# Minibinder substitutions against a DUF5063 domain-containing protein

A tryptophan on a helix near the N-terminus marks the site considered here on the DUF5063 domain-containing protein from Terriglobia. The binder has 75 residues, in two helices joined by a loop. All structures and effects on binding described here are computed predictions, not measurements.

Target sequence: MEKKEDVWEFEKLEQQLHSFLDEMSELSRKKPNDPVNKFKLKFVNTTLDKLNRLLADYRPFEDFQQFDVDTLPSNSDVVLILAQYIAAGHRFRTDNTAEDDEDNWCWIVRGKTSDLIAGDPDAFKYSSEKNK

Starting binder: RRFRRRFRQYVDRFLSPIEQPAFDFLDFIDNNGPSDDDIEFLLRVFRRQFERRFAIFLGFFRRLLRRFRRRRRRR

This is the structural model for those sequences.
């Protein structure tokens, strides 16, 4: 991360994507083969566009940038791809945070541990989360 | 003193900036003309985003309290 504004943007985008994925997972459980409509694809594409820039080399796919809104992928295909982005975001957080002297996890900014609190990376693992 | 500072850090990180996600949703709705069903979908996404932030905050708060209790007992 090069600046603290990137940290705030990543945290916002990760929460948006995770929440979108949770709703898509509900739809996919009921109707896995139904196509996702253009509105939902346009919404998530704005999140992915920003997230691809922040993740850089952590992106889960070399050739994927966003969904093609004219092909209307299925609910299950969208869920599969977004789950990979959540996992990539977890790897990015893990590699870009460190514990300070007081057992707080903090973001690394410009190669130095900052005072921006991040939380334990394990608290942000994708999980169906009753499992702890 | 340490507890209060750490508690404030969690509040600032995970609860305080709630306003920006709401404005991002409103801007997207204004620019894209969604159906009523699409609007309901986005409202559920926004609700989950708020619920996730609060659950993360409570988890960190519980861990913070357990750490301070353990430190006091070890003395």
């Amino acid at each position: 991360m090069e600046k603290k504004e990137d940290v705030w943007e990543f945290e916002k985008l990760e929460q948006q994507l995770h929440s979108f994925l949770d709703e898509m997972s509900e739809l996919s459980r009921k109707k896995p083969n139904d196509p996702v409509n253009k509105f939902k694809l346009k919404f998530v594409n704005t999140t992915l566009d920003k997230l691809n820039r922040l993740l850089a080399d952590y992106r889960p796919f070399e050739d994927f940038q966003q969904f093609d809104v004219d092909t209307l992928p299925s609910n299950s295909d969208v869920v599969l791809i977004l789950a990979q982005y959540i996992a990539a975001g977890h790897r990015f957080r893990t590699d870009n945070t460190a514990e300070d002297d007081e057992d707080n996890w903090c973001w690394i900014v410009r190669g130095k541990t900052s005072d921006l609190i991040a939380g334990d990376p394990d608290a942000f693992k994708y999980s169906s989360e009753k499992n702890k | 003193r340490r507890f209060r500072r750490r508690f404030r850090q969690y509040v600032d990180r995970f609860l305080s900036p709630i306003e920006q996600p709401a404005f991002d949703f409103l801007d997207f709705i204004d620019n894209n003309g969604p159906s009523d069903d699409d609007i309901e979908f986005l409202l559920r996404v926004f609700r989950r985003q708020f619920e996730r932030r609060f659950a993360i905050f409570l988890g960190f708060f519980r861990r913070l309290l357990r750490r301070f209790r353990r430190r006091r007992r070890r003395r």

Each design alters the best binder so far, called the incumbent, and is compared with it.

## 1. P17T

Binder P17, in the first helix, has no stable contact with the target. With threonine there, the design is superior by the score and becomes the incumbent. T17 makes no stable contact either, but binder Y10 gains a hydrogen bond to target N104, and binder R67 reaches target E102 and D103. Removing proline may regularize the helix by restoring a backbone amide hydrogen.

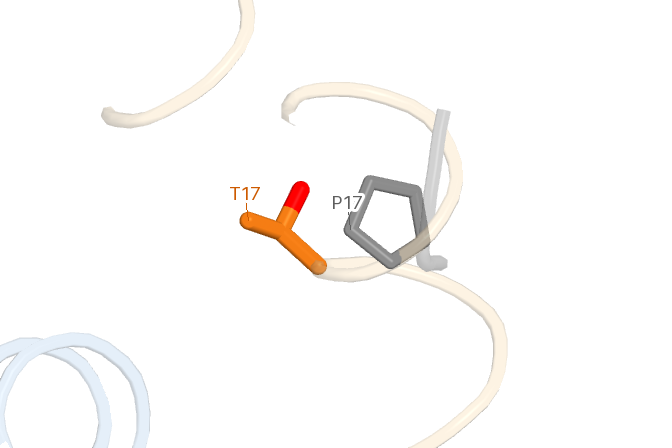
P17T, with no target residue near enough to draw; close-ups show old side chains in gray, new ones in orange and target residues in blue. Only one of the repeated predictions is pictured each time, with dashes for its possible hydrogen bonds; the description keeps to bonds found in a majority of the models.

## 2. S16F

Neighboring binder S16 also lacks a steady partner. The phenylalanine design proves superior and is carried forward. F16 lies against target W8 and K12, probably burying surface on the indole and the lysine's aliphatic stem that serine cannot reach. The contacts gained in design 1 disappear.

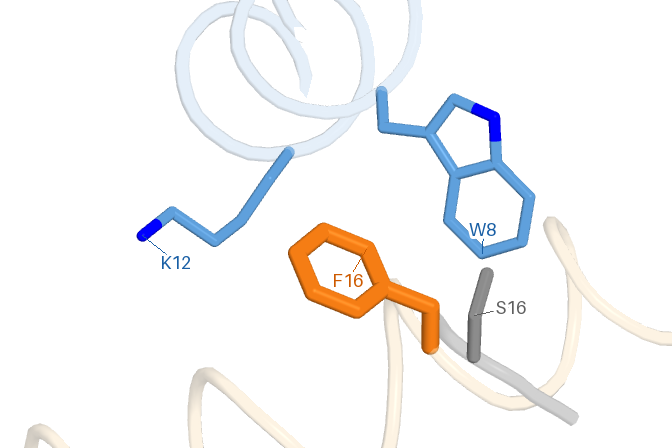
S16F beside target W8 and K12.

## 3. F16D

Aspartate replaces the binder ring that rests on target W8 and K12. By the score, the result is inferior. D16 holds neither residue, despite the lysine's opposite charge, suggesting that nonpolar surface is what counts here.

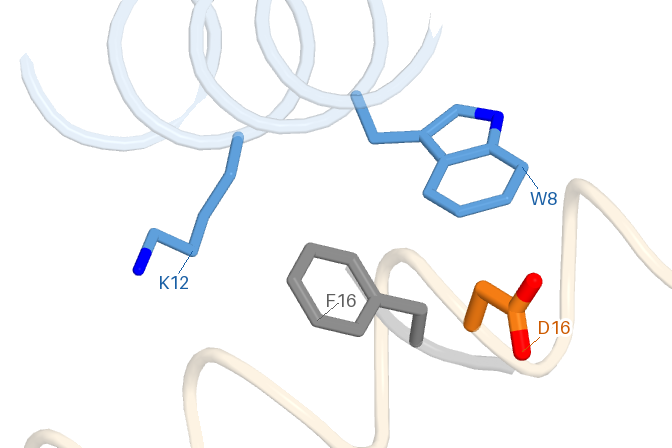
F16D with target W8 and K12.

## 4. R13S, Q20N and L42S

Binder R13 touches target W8, pairs with E11 and hydrogen-bonds to the I117 backbone. Binder Q20 meets target K12, and binder L42, in the second helix, meets target F39 and F43. Together the substitutions are far inferior. S13 retains only W8, N20 adds a hydrogen bond to K12, and S42 scarcely reaches the phenylalanines. Lost packing at either serine is a plausible cause, though neither is isolated.

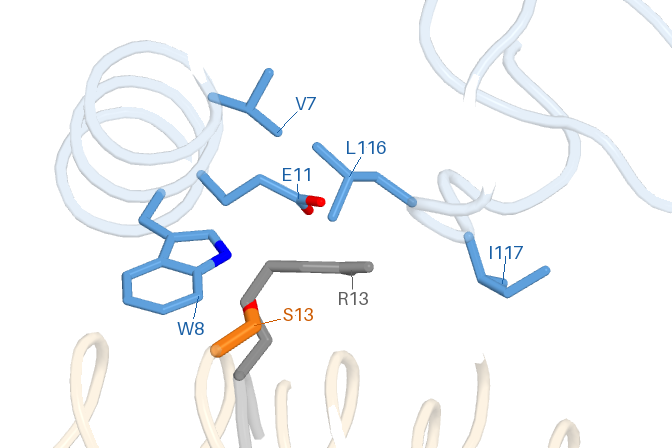
R13S near target W8, E11 and I117.

## 5. F60I

Binder F60, in the second helix, contacts target I117. Isoleucine leaves the score essentially level, and the incumbent stays. I60 touches target G119 instead, so this loop does not appear to require an aromatic partner.

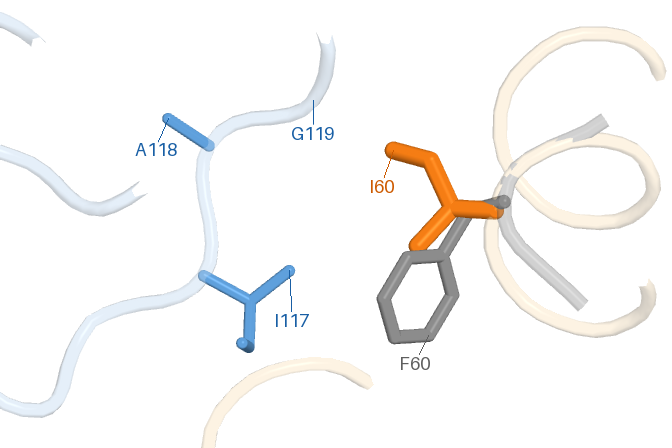
F60I beside target I117, A118 and G119.

## 6. F16H

Histidine takes the place of binder F16, the partner of target W8 and K12. This design is inferior by the score. H16 keeps W8 but loses K12; the smaller, more polar ring probably covers the patch less well.

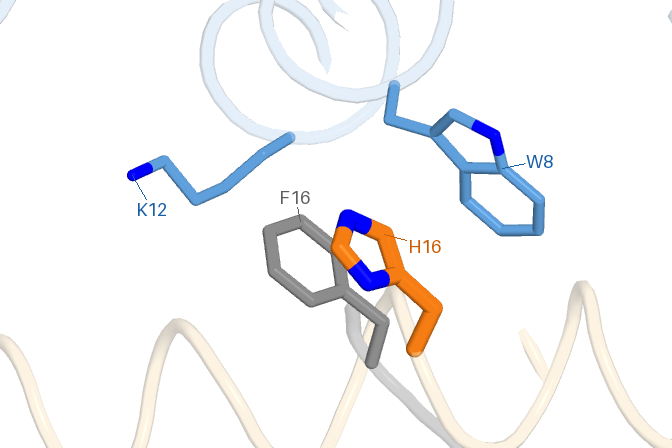
F16H next to target W8 and K12.

## 7. P34V, F41E and R44K

Binder loop residue P34 touches target F39. Binder F41 nestles among target F20, E23, M24, L27 and K40, while binder R44 forms a salt bridge with that same E23. The combination is far inferior, and no reliable bound arrangement is predicted. Placing a carboxylate in a largely hydrophobic pocket beside E23 is the likeliest problem, although the other substitutions may contribute.

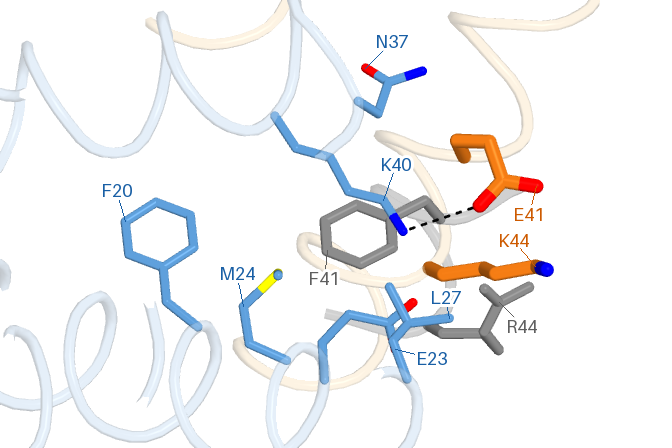
F41E and R44K among target F20, E23, M24, L27 and K40.

## 8. R13L

Leucine replaces binder R13, which contacts target W8, E11 and the I117 backbone. The score places this design above the incumbent, which it succeeds. L13 gives up the salt bridge and hydrogen bond but fits against all three target residues. A helix-favoring hydrophobic side chain apparently suits this spot better than a charge that is costly to desolvate.

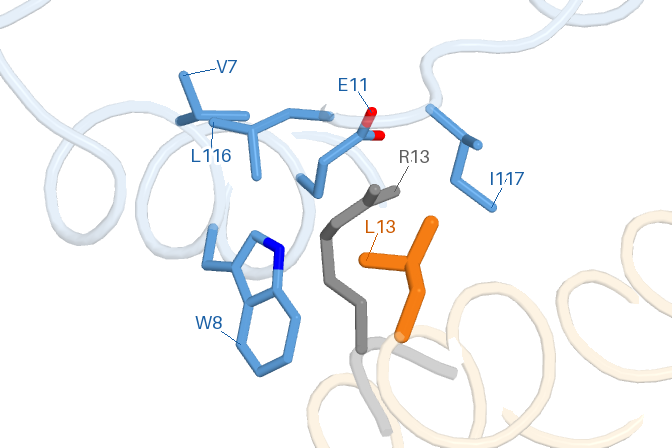
R13L with target W8, E11 and I117.

## 9. D24E, F60R and R71W

Binder D24 pairs with target K12, binder F60 now touches target I117 and G119, and binder R71 has no lasting contact. The design is neither superior nor inferior, and is set aside. E24 preserves the salt bridge, R60 keeps I117 and hydrogen-bonds to the target A118 backbone, and W71 finds no partner. The substitutions seem tolerated, though opposing effects could cancel.

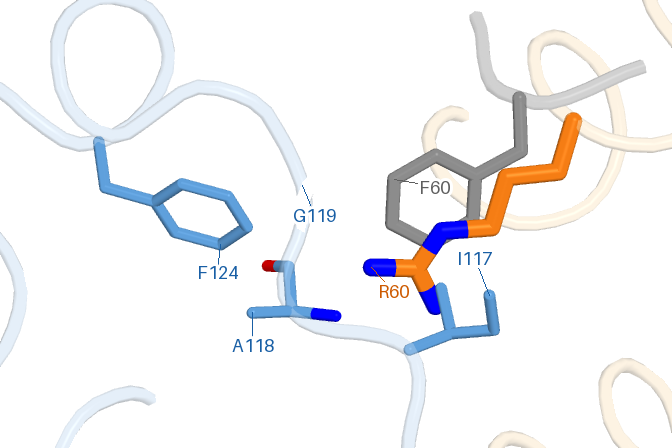
F60R near target I117, A118, G119 and F124.

## 10. L42V, L43F and Q49L

Binder L42 rests against target F39 and F43, whereas binder L43 has no steady target contact. Binder Q49 lies along target Q15, Q16 and S19. The combined design is superior by the score, and all three substitutions are retained. V42 keeps both phenylalanines, and binder F43 stays off the interface. L49 still meets Q15 and Q16, and the backbone hydrogen bond to S19 survives. Elsewhere, binder Q9, T17 and F25 gain contacts with target I117, K12 and Q16, respectively. The helices may seat better, but no single substitution can be credited.

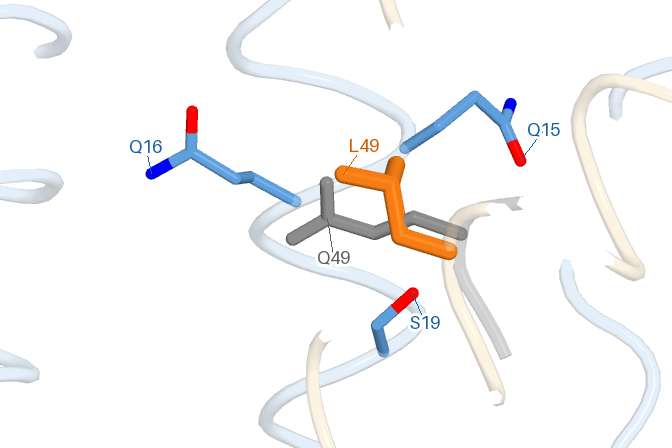
Q49L against target Q15, Q16 and S19.

## 11. R67N

Late in the second helix, binder R67 touches target E102 and hydrogen-bonds to its backbone. Asparagine scores about the same and is not adopted. N67 only grazes target N104, implying that the arginine's peripheral contacts add little.

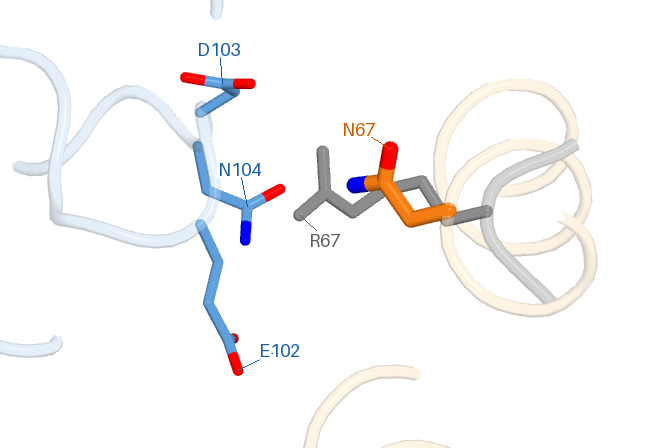
R67N near target E102, D103 and N104.

## 12. D24Y

Tyrosine replaces binder D24, the salt-bridge partner of target K12. The outcome is an inferior score. Y24 reaches target F43 and T46, hydrogen-bonding to the latter, but the bridge is gone, and binder F28 and V45 lose T46 and F43, respectively. The ring may displace existing packing while forfeiting a charge pair that glutamate preserved.

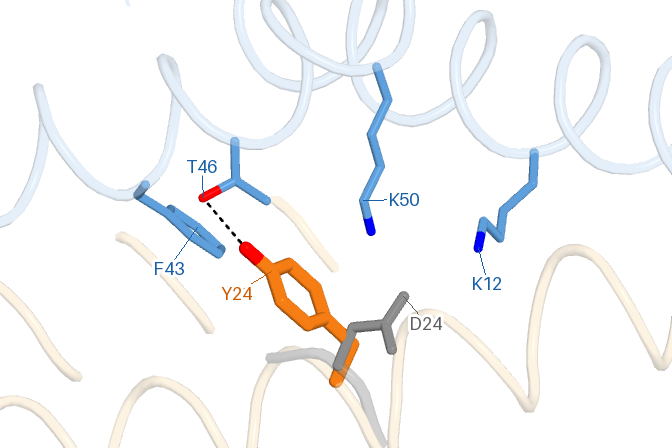
D24Y with target K12, F43 and T46.

## 13. P34A, R53S and R71F

Binder P34 touches target F39, binder R53 engages target E11 and Q15, and binder R71 now pairs with target E102. By the score, this set is inferior. A34 keeps F39, but S53 only brushes Q15 and F71 has no stable partner. The salt bridge between binder D24 and target K12 also lapses. Lost charge pairing may be responsible, without singling out one substitution.

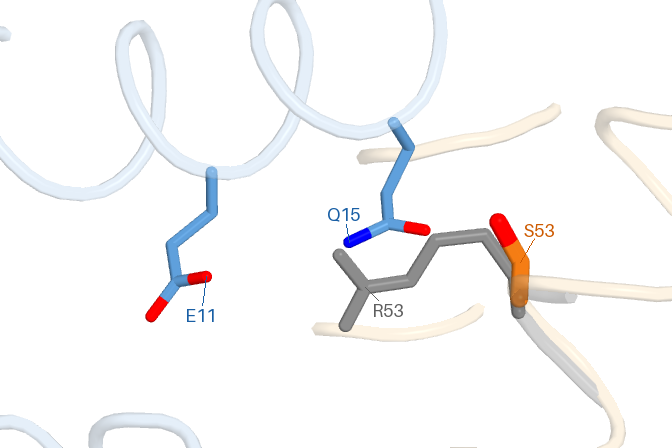
R53S beside target E11 and Q15.

## 14. D37N

Binder D37, early in the second helix, forms a salt bridge with target K40. The amide leaves the score practically unchanged, and the incumbent remains. N37 hydrogen-bonds to the same lysine, so a neutral polar partner seems sufficient.

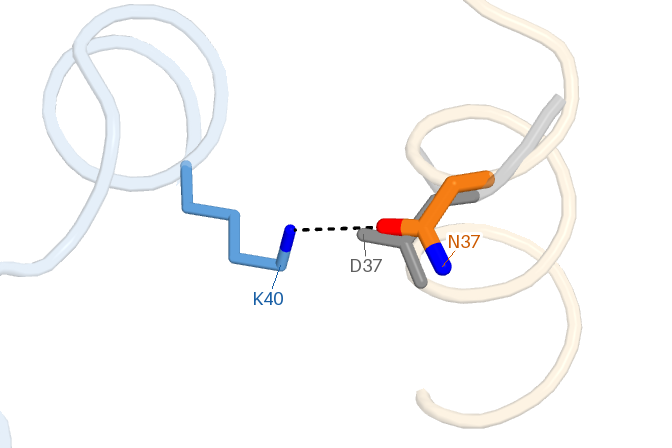
D37N next to target K40.

## 15. R48Q

Binder R48 lies across target S19, D22 and E23 and is salt-bridged to E23. The glutamine design is on a par with the incumbent and is not kept. Q48 touches the same residues without the bridge. The charge may be redundant because binder R44 also serves E23.

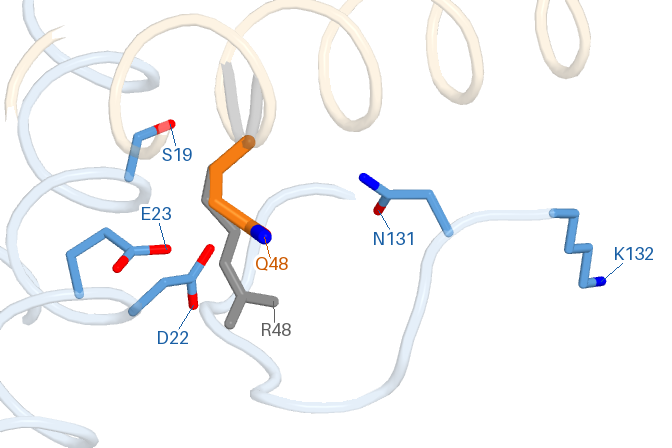
R48Q along target S19, D22 and E23.

## 16. R6Q, P21N and R67E

Binder R6 hydrogen-bonds to target N104, binder P21 meets target K12 and Q16, and binder R67 contacts target E102. Changing all three yields an inferior design. Q6 keeps its bond, N21 adds one to Q16, and E67 has no steady contact. Binder F16 and T17 both lose target K12. A shifted first helix or an acid facing an acidic loop could explain the result; the two cannot be separated.

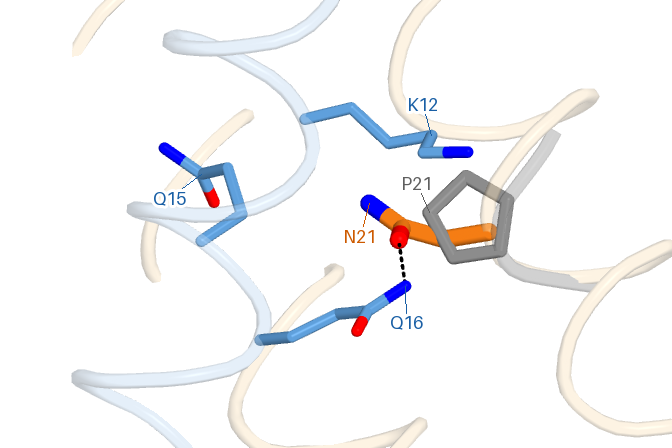
P21N with target K12, Q15 and Q16.

## 17. F60Y

A hydroxyl is added to binder F60, which contacts target I117 and G119. This design is inferior by the score. Y60 keeps both contacts and hydrogen-bonds to the target A118 backbone, so local interactions do not explain the decline. Farther away, binder R52 loses target Y126 and S127, which may matter.

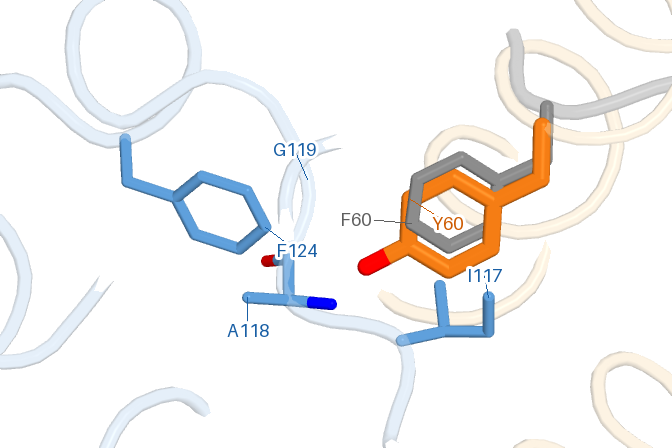
F60Y beside target I117, A118, G119 and F124.

## 18. F41H, L49A and R52E

Binder F41 fills the pocket around target F20, M24 and L27, and binder L49 covers target Q15 and Q16. Binder R52 pairs with target D22 and contacts H18, Y126 and S127. The score finds this combination inferior. H41 retains only target E23 and K40, and A49 loses Q16. E52 hydrogen-bonds to target Q15 and H18 but sits near the like charge of D22. Both reduced packing and repulsion probably contribute.

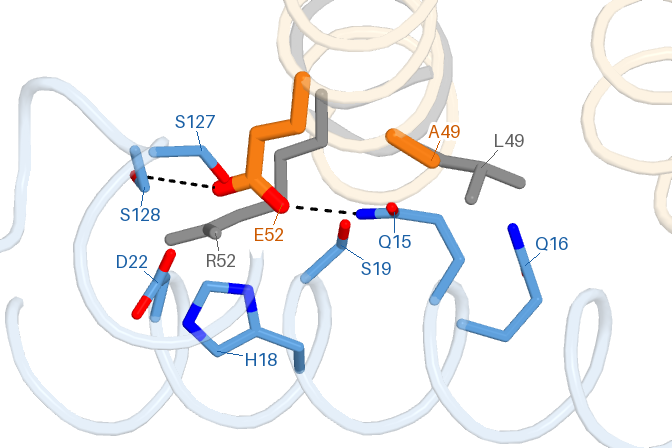
R52E and L49A near target Q15, Q16, H18, S19 and D22.

## What the predictions favor

The best binder is design 10, carrying R13L, S16F, P17T, L42V, L43F and Q49L. It is far superior to the start by the score, and its interface is predicted with confidence.

Final binder: RRFRRRFRQYVDLFLFTIEQPAFDFLDFIDNNGPSDDDIEFVFRVFRRLFERRFAIFLGFFRRLLRRFRRRRRRR

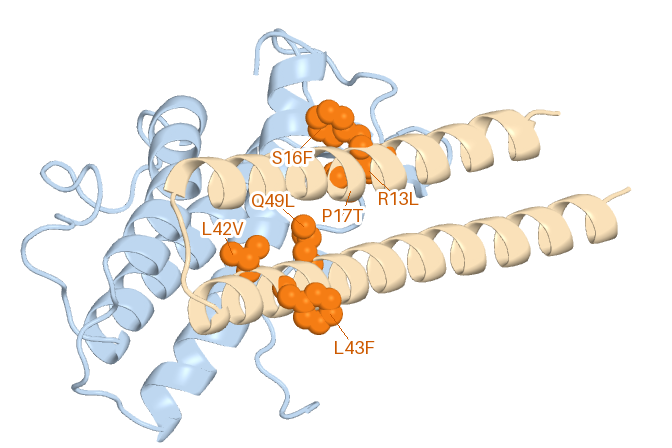
The final complex, with the target in pale blue, the binder in pale orange and side chains that differ from the start as orange spheres.

The predictions most clearly favor hydrophobic cover around target W8, supplied by leucine at binder position 13 and phenylalanine at 16, with threonine rather than proline at 17. Serine, aspartate and histidine all serve less well at 16.

A second hydrophobic region joins binder F41 to the target's F20, M24 and L27 pocket, and binder F25, F28 and V42 to the surface formed by target F39 and F43. Between the regions, binder L49 covers target Q15 and Q16. Designs with polar residues at binder 41 or 42 fare poorly, though always alongside other substitutions.

Among charges, the predictions favor an acid at binder 24 for target K12 and, less certainly, arginines at 52 and 53 for target D22 and E11. Binder positions 37, 48 and 67 each accept a neutral amide. Tyrosine is best avoided at binder 24 and 60, where an added hydrogen bond accompanies weaker predicted binding.